# Reading a minibinder's interface with a DUF4276 protein, variant by variant

The target is a DUF4276 family protein from Micromonosporaceae.

Target sequence: MAEGSRKPGERIVILGEDDNDRKTLKVLIAALRPDLPAGSLRDLREPITLVKGVPPERLPTKATKVSAVLRAYNRREPIRCVFMHEDADDFDPAHVPLIEKIEKTYRSLPWPVHAVVPAWEMETWWFLFPTAVASLHRSWRAPDQYLGKDVGRVRDAKERLRQCVRPAGNRSTAFRSYAESDSVHIAKKVVELGLLTPPWAARSASWLAFLEKVEAA

Starting binder: DKMTRREKRRFVRKGYRRSRKWLRFFIRVSADPAIKRAFRRILRQFRDSKRSFRRAARQLKRLAPKLKDPDIRGIARRLVGFLRKMARNAS

Modelled complex:
Amino acid sequence: MAEGSRKPGERIVILGEDDNDRKTLKVLIAALRPDLPAGSLRDLREPITLVKGVPPERLPTKATKVSAVLRAYNRREPIRCVFMHEDADDFDPAHVPLIEKIEKTYRSLPWPVHAVVPAWEMETWWFLFPTAVASLHRSWRAPDQYLGKDVGRVRDAKERLRQCVRPAGNRSTAFRSYAESDSVHIAKKVVELGLLTPPWAARSASWLAFLEKVEAA
Amino acid sequence: DKMTRREKRRFVRKGYRRSRKWLRFFIRVSADPAIKRAFRRILRQFRDSKRSFRRAARQLKRLAPKLKDPDIRGIARRLVGFLRKMARNAS
């Protein structure tokens, strides 16, 4: 029970295990919803796991602990809705049952829950935006190997992206490998270059599912 | 089962960063200024070392009962166990 709140919640909370993914989602959601007031988005600092690797009999206990963290935040900054992120670690459409499992597990929360589940991991989505990726470091090749293709079918998206940005055949010491911390900066380039609206360079069902959740928020 | 030396270093480094975030959380949710100061002391002294993990675990075990929300107390007690596991795996 949220005590002390006299107004509808204003904060859109983003939670998940990885800092880079939470920050990346904050950038994307803010840009997709320019109608939201400045400061509406709050990426939680705590690394929170959700349903993966949790036996079914322990899911209610897990949900209770996540609820306690959210109630603590709600007392200070009332919550409007919650985005919950976990990676599918599998090809699309595996994102669908994982979204359903997250939202079912946390349906007892007093706020709407929107699950965000990229195919394999968030790096799958960067194949939609090869020019933004290439703009980040001058040593990177654009990852345009999947133009017009379903990138939900790309295995181990992070490792594949790391491979795709590497120049062919040249062992120059100037090359900088893709790191997870680059994800936020790629998202900022996507926004800066105006690439969030269609058409995208490739297809991703998990990206479309995410857009739907952001619109509904 | 049994982690390699490299896996242990990775586990401990990640656990150190994760533990700092939870200590900051306990500072934020504590209303009592004395309890808040006690958590700040733990965080200030917290280092990526076996000795520090043991010290933090002892201090947190003593403070956890003073957290009023039973679910947050449960999170704190789990962190005590995690810090002990980190200490066992630290070099």

Every structure here, and every gain, loss or tie, is computed rather than measured.

## 1. W22→M, K66→R and R78→E

In the starting binder, our first template, W22 on helix 1 rests against target E46 and V69. K66 on helix 3 has no lasting contact, and R78 on helix 4 lies against the similarly charged target K65.

The binder with these mutations is a weaker predicted hit than the template. It finds no reliable pose, so blaming the loss of tryptophan's broad ring is only a guess.

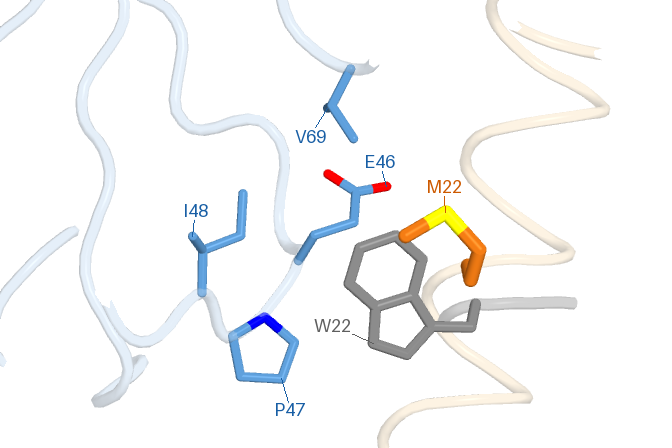
W22→M near target E46, P47, I48 and V69, with the old side chain gray, the new one orange and target residues blue. The close-ups each come from a single predicted structure, whose polar contacts are dashed; the text follows the consensus of the predictions, so the two can differ.

## 2. K21→Y, V29→M and I75→Q

On helix 1, K21 forms a salt bridge with target D19, and V29 grazes target A72. On helix 4, I75 leans on target K65.

With these mutations, the binder is predicted to grip the target far worse. No clear binding position emerges. Losing a charge pair and making a hydrophobic contact polar could both contribute.

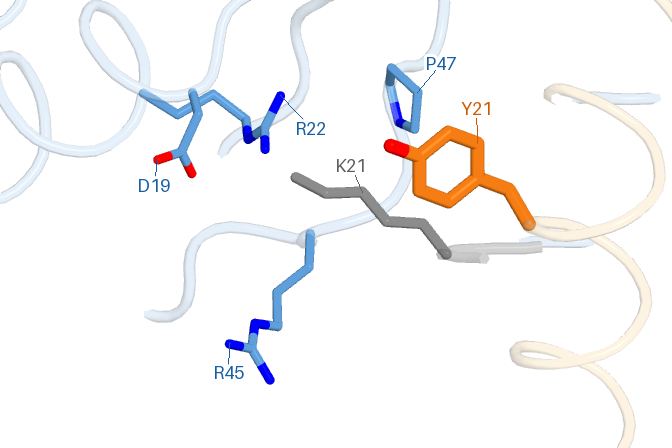
K21→Y beside target D19, R22, R45 and P47.

## 3. F25→Y, D71→L and R78→E

F25 on helix 1 nestles among target E46, V69, A72 and Y73. On helix 4, D71 pairs with target R71, while R78 neighbors target K65.

This variant is expected to bind far less avidly. Its placement is uncertain, and the cost of an added hydroxyl or a lost salt bridge cannot be separated from the charge reversal at 78.

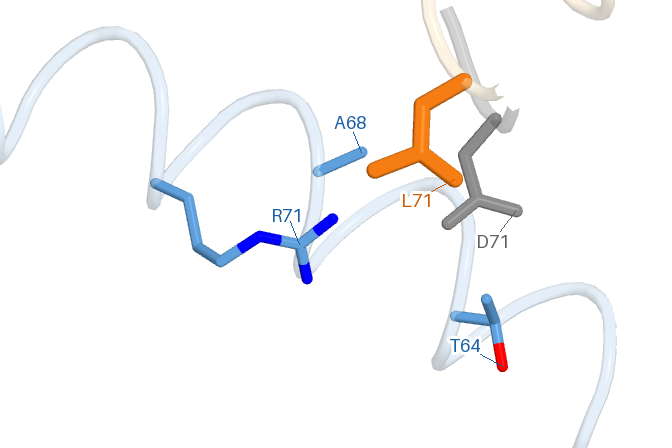
D71→L, overlaid on the template's pose, near target T64, A68 and R71.

## 4. G74→Y

G74, on helix 4, has no side chain and no persistent contact with the target.

The prediction for G74→Y is a large improvement, and this variant becomes the template. The tyrosine lies against target T64 and K65. Binder D71 also gains a salt bridge to target R75, although F25 slips off target A72. The ring probably fills unused space, and replacing glycine may steady the helix too.

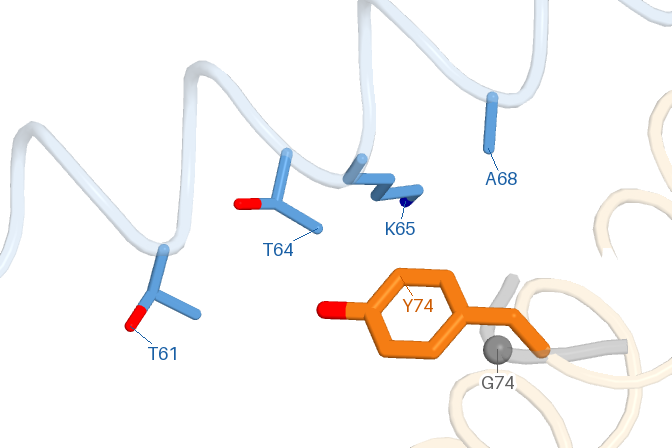
G74→Y near target T61, T64, K65 and A68, with the earlier binder overlaid on the variant's pose.

## 5. D1→G, R77→L and R78→D

Neither D1, at the binder's N-terminus, nor R77, on helix 4, holds a contact. R78 only brushes target T61 and K65.

This binder is a stronger predicted hit than the template, and all three mutations carry forward. D78 makes a salt bridge with target K65, while G1 and L77 stay out of contact. Turning repulsion into attraction is the likeliest explanation, though no variant tests it alone.

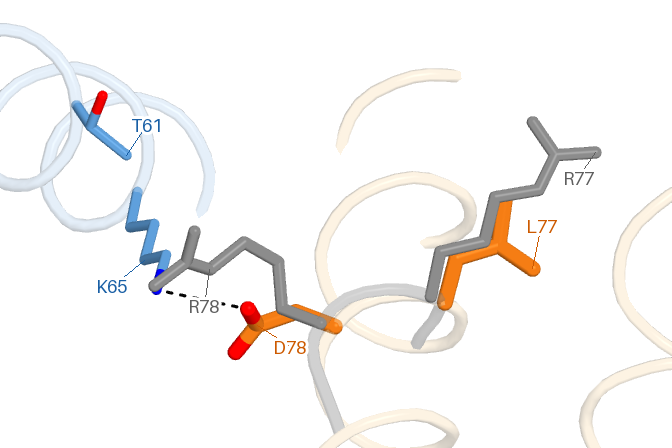
R78→D and R77→L with target T61 and K65.

## 6. K21→A and D69→H

In this template, K21 sits near the positive target R22, and the loop residue D69 forms a salt bridge with target R75.

With both mutations, the modelled binder grips the target worse. A21 only skims target E46 and P47. H69 hydrogen-bonds to target R75, but that arginine loses its salt bridges to binder positions 69 and 71. The weaker charge pairing may be responsible, though trimming K21 could contribute.

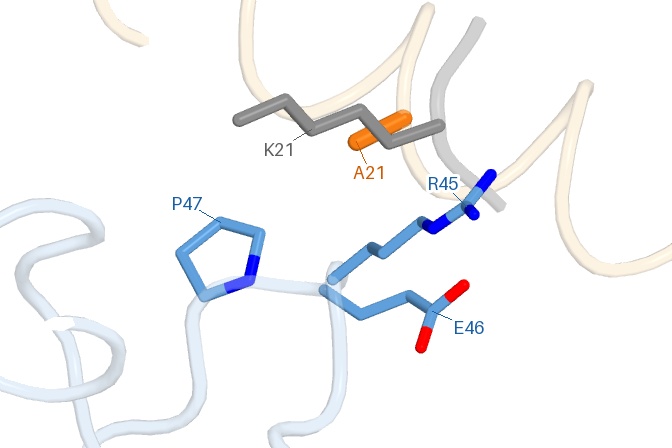
K21→A near target R45, E46 and P47.

## 7. F25→R

The ring of binder F25 covers target E46, V69 and A72.

With F25→R, the binder is expected to bind far less avidly. It docks differently, with R25 hydrogen-bonding to target T131 and touching L147. The original, largely hydrophobic patch seems to need the ring, and the nearby target E46 is apparently not enough to accommodate a positive charge.

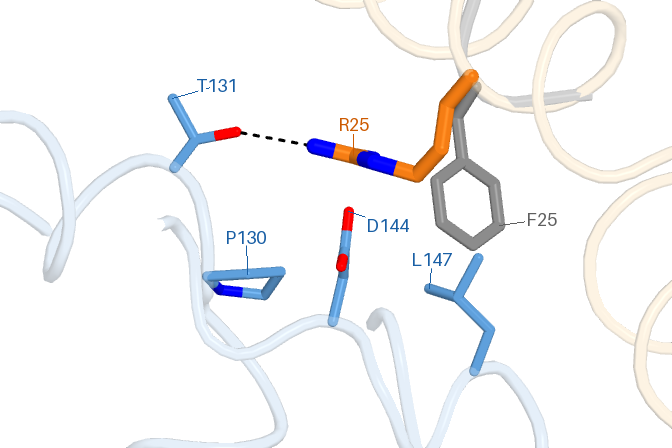
F25→R with target P130, T131, D144 and L147, the template overlaid on the variant's pose.

## 8. K21→L, V29→R and A31→I

Binder K21 is near target R22, V29 touches target A72 and R76, and the loop residue A31 just reaches target R76.

Computationally, these mutations are a probable wash, and the template stays. L21 settles on target P47, and I31 remains peripheral. R29 meets target Y73 and makes a backbone hydrogen bond with R76, but also brings two positive charges together. Gains and costs may cancel.

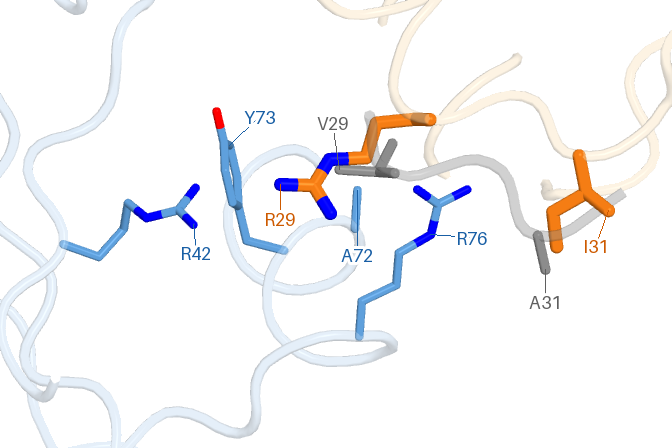
V29→R and A31→I near target A72, Y73 and R76.

## 9. D71→R

Binder D71 sits on target A68 and forms salt bridges with target R71 and R75.

The binder with D71→R is a far weaker predicted hit. The new arginine touches target T64, A68 and R71, but faces a like charge where aspartate found partners. Salt bridges from binder K14 to target E17 and from binder D69 to target R75 also vanish. Extra packing seemingly cannot repay the charge reversal.

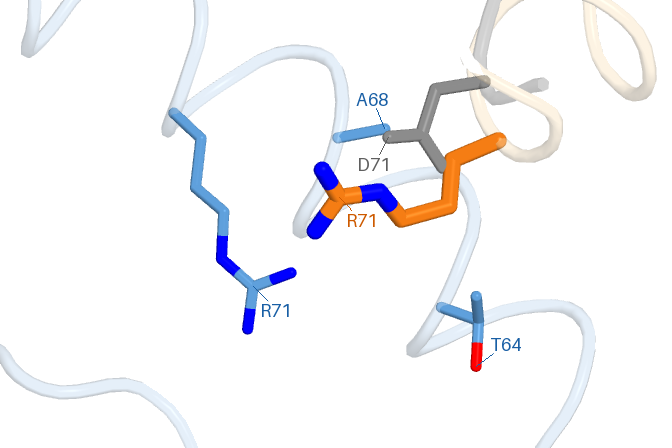
D71→R near target T64, A68 and R71, with the template overlaid on the variant's pose.

## 10. W22→P

Binder W22 spreads across target E46, I48 and V69.

With W22→P, the predicted grip is far worse. Proline scarcely reaches target E46, and other helix 1 contacts go too: K14, R18 and R28 lose their links to target E17, P47 and E46, respectively. Besides removing a large ring, proline lacks the backbone hydrogen a helix needs, so it probably distorts this stretch.

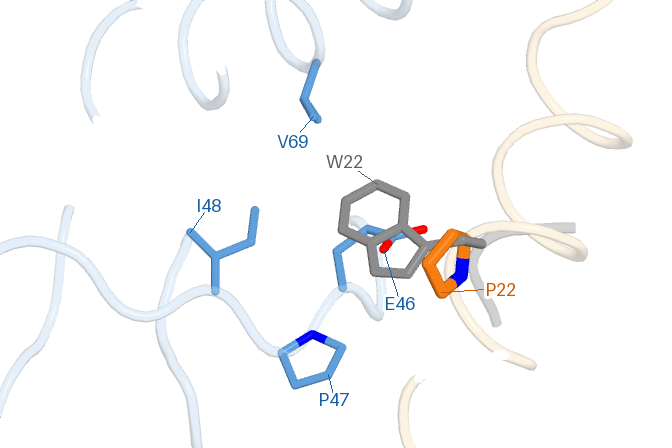
W22→P beside target E46, P47, I48 and V69.

## 11. R18→D and V29→L

On helix 1, R18 touches target P47 and hydrogen-bonds to its backbone, while V29 contacts target A72 and R76.

With this pair, the binder is expected to bind more avidly, and it becomes the template. L29 adds target Y73 to its contacts, and binder F25 and R28 engage that tyrosine too. D18 still touches target P47, but loses the hydrogen bond and sits near the negative E17. Leucine's longer reach thus looks the likelier cause, though neither mutation is tested alone.

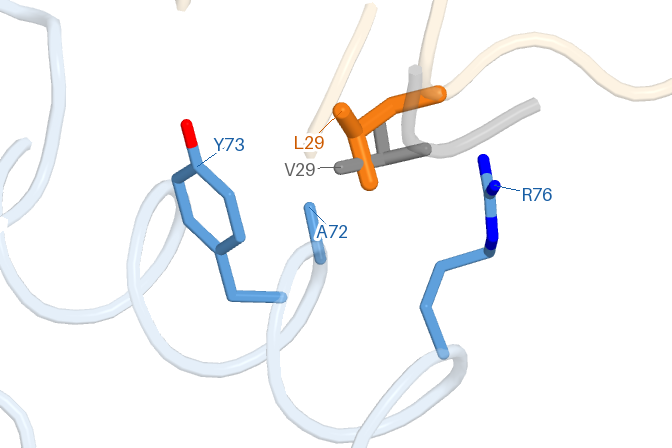
V29→L with target A72, Y73 and R76.

## 12. W22→L, L29→V and I75→V

Three hydrophobic binder residues shrink. W22 covers target E46, I48, K65 and V69; L29 meets target A72, Y73 and R76; and I75 rests on target A68 and V69.

The computed verdict is a probable impairment. L22 keeps no stable contact, V29 loses target R76, and binder R28 loses its salt bridge to target E46. V75 retains its partners, so the cost plausibly comes from looser packing along helix 1.

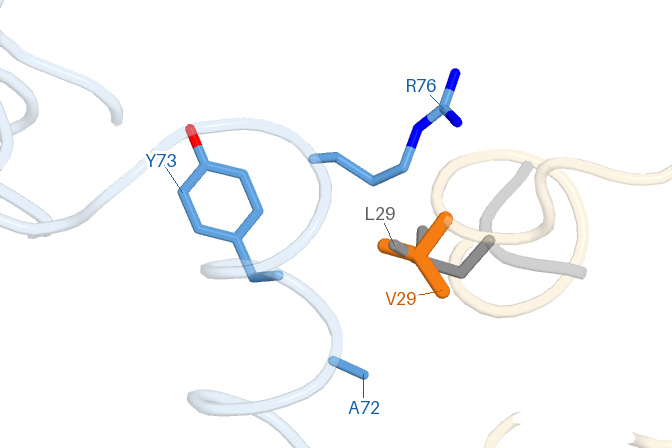
L29→V with target A72, Y73 and R76.

## 13. F25→R

This mutation now meets the template carrying D18 and L29, where F25 lies against target E46, V69 and Y73.

The variant is a far weaker predicted hit, with no dependable pose. The neighboring leucine apparently cannot make up for replacing the ring with a charged side chain.

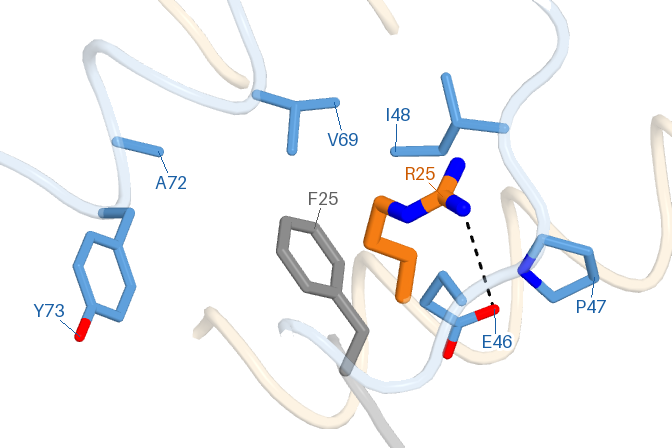
F25→R among target E46, V69, A72 and Y73.

## 14. D71→A and Y74→W

On helix 4, D71 bridges target R71 and R75, and Y74 lies on target T64 and K65.

With these mutations, the binder is modelled to grip far worse. A71 touches only target A68, while W74 keeps the tyrosine's partners and adds target T61. The missing salt bridges are the natural suspect, though the bulkier ring may have its own cost.

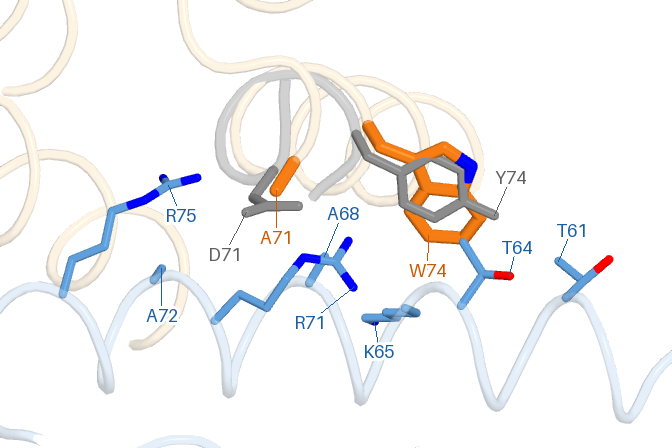
D71→A and Y74→W near target T61, T64, K65, A68, R71 and R75.

## 15. F25→N and D71→Q

Neutral amides replace binder F25, which covers target E46, V69 and Y73, and binder D71, the partner of target R71 and R75.

This variant is expected to bind far less avidly. It adopts another pose, with N25 hydrogen-bonding to the backbone of target G194 and Q71 to target T131. Without the ring and the negative charge, too little may hold it at the original site.

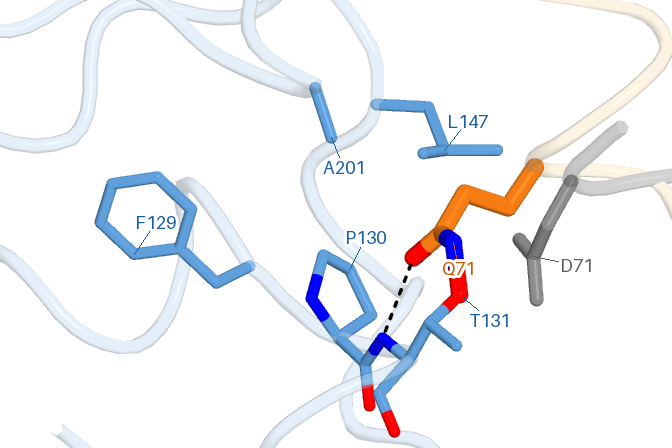
D71→Q near target F129, P130 and T131, with the template overlaid on the variant's pose.

## 16. K21→E, F25→Q and Y74→K

Here binder K21 pairs with target D19. F25 sits on the patch around target V69, and Y74 on target T64 and K65.

The prediction is a large impairment, with no trustworthy pose to inspect. Both rings are gone, and the new charges could repel target D19 and K65, so several causes are plausible.

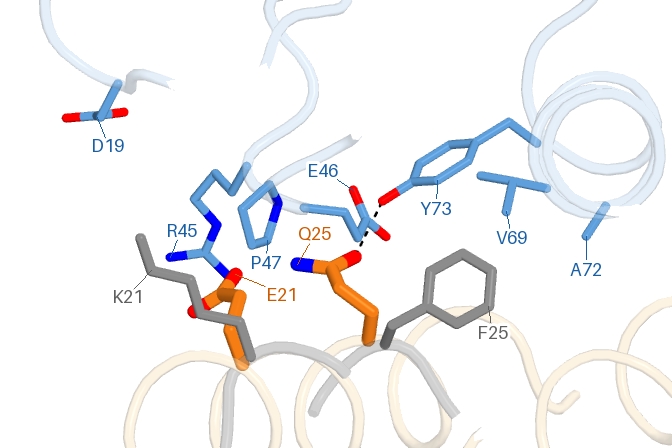
F25→Q and K21→E near target D19, E46, P47, V69 and Y73.

## 17. K2→R, D78→E and S91→A

K2 and S91 lie at the binder's ends without lasting contacts. D78 forms a salt bridge with target K65.

This binder is a weaker predicted hit than the template. R2 and A91 remain uninvolved, while E78 merely grazes target K65, and binder F25 and R28 release target Y73. Glutamate keeps the charge but is one carbon longer, which suggests that geometry matters for this salt bridge.

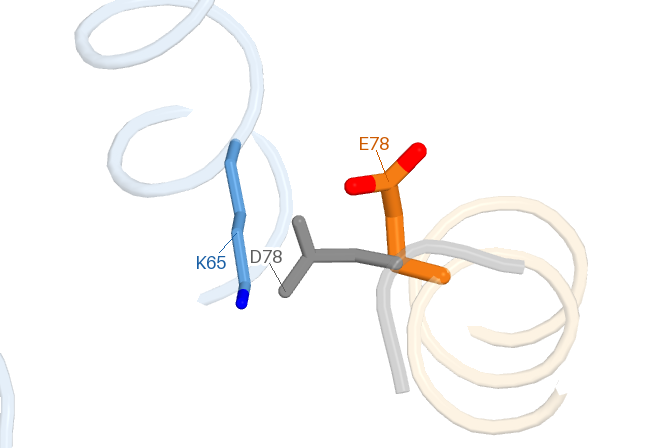
D78→E beside target K65.

## 18. D71→Y

Binder D71 rests on target A68 and pairs its charge with target R71 and R75.

With D71→Y, the binder is predicted to grip worse. The ring contacts target A68, R71 and A72 and hydrogen-bonds to target E3, but the salt bridges are gone. These new contacts probably offer only partial compensation, while avoiding the repulsion that arginine brings.

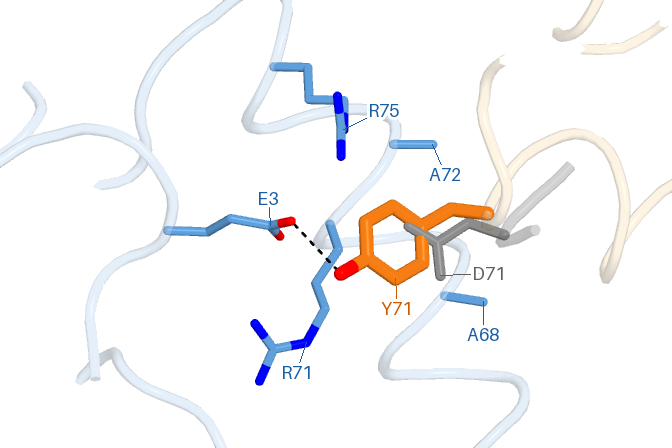
D71→Y with target E3, A68, R71, A72 and R75.

## What this target wants

The best design is variant 11, predicted to bind far better than the start. It carries D1→G, R18→D, V29→L, G74→Y, R77→L and R78→D.

Final binder: GKMTRREKRRFVRKGYRDSRKWLRFFIRLSADPAIKRAFRRILRQFRDSKRSFRRAARQLKRLAPKLKDPDIRYIALDLVGFLRKMARNAS

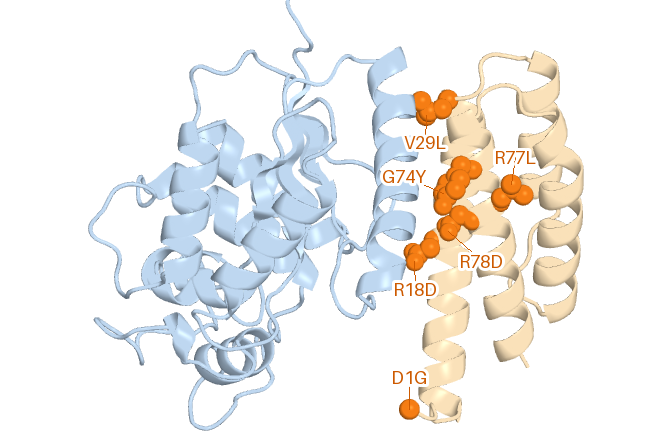
The final complex, with the target pale blue, the binder pale orange and side chains that differ from the start as orange spheres.

On helix 1, the predictions favor large hydrophobic side chains. Aromatic W22 and F25 cover the surface around target E46 and V69, and L29 extends the packing to target A72, Y73 and R76. Around them, K14, K21 and R28 pair with target E17, D19 and E46, although positions 21 and 29 show some tolerance for change.

On helix 4, they favor tyrosine over glycine at 74, against target T64 and K65, the only gain traced to a single mutation. Hydrophobic I75 sits alongside on target A68 and V69. Aspartates suit the target's positive charges: binder D71 meets R71 and R75, loop residue D69 meets R75, and D78 meets K65.

The models argue most directly against arginine at 25, proline at 22 and giving up the negative charge at 71. Combined mutations also caution against polar residues at 25, smaller ones at 22 and glutamate at 78.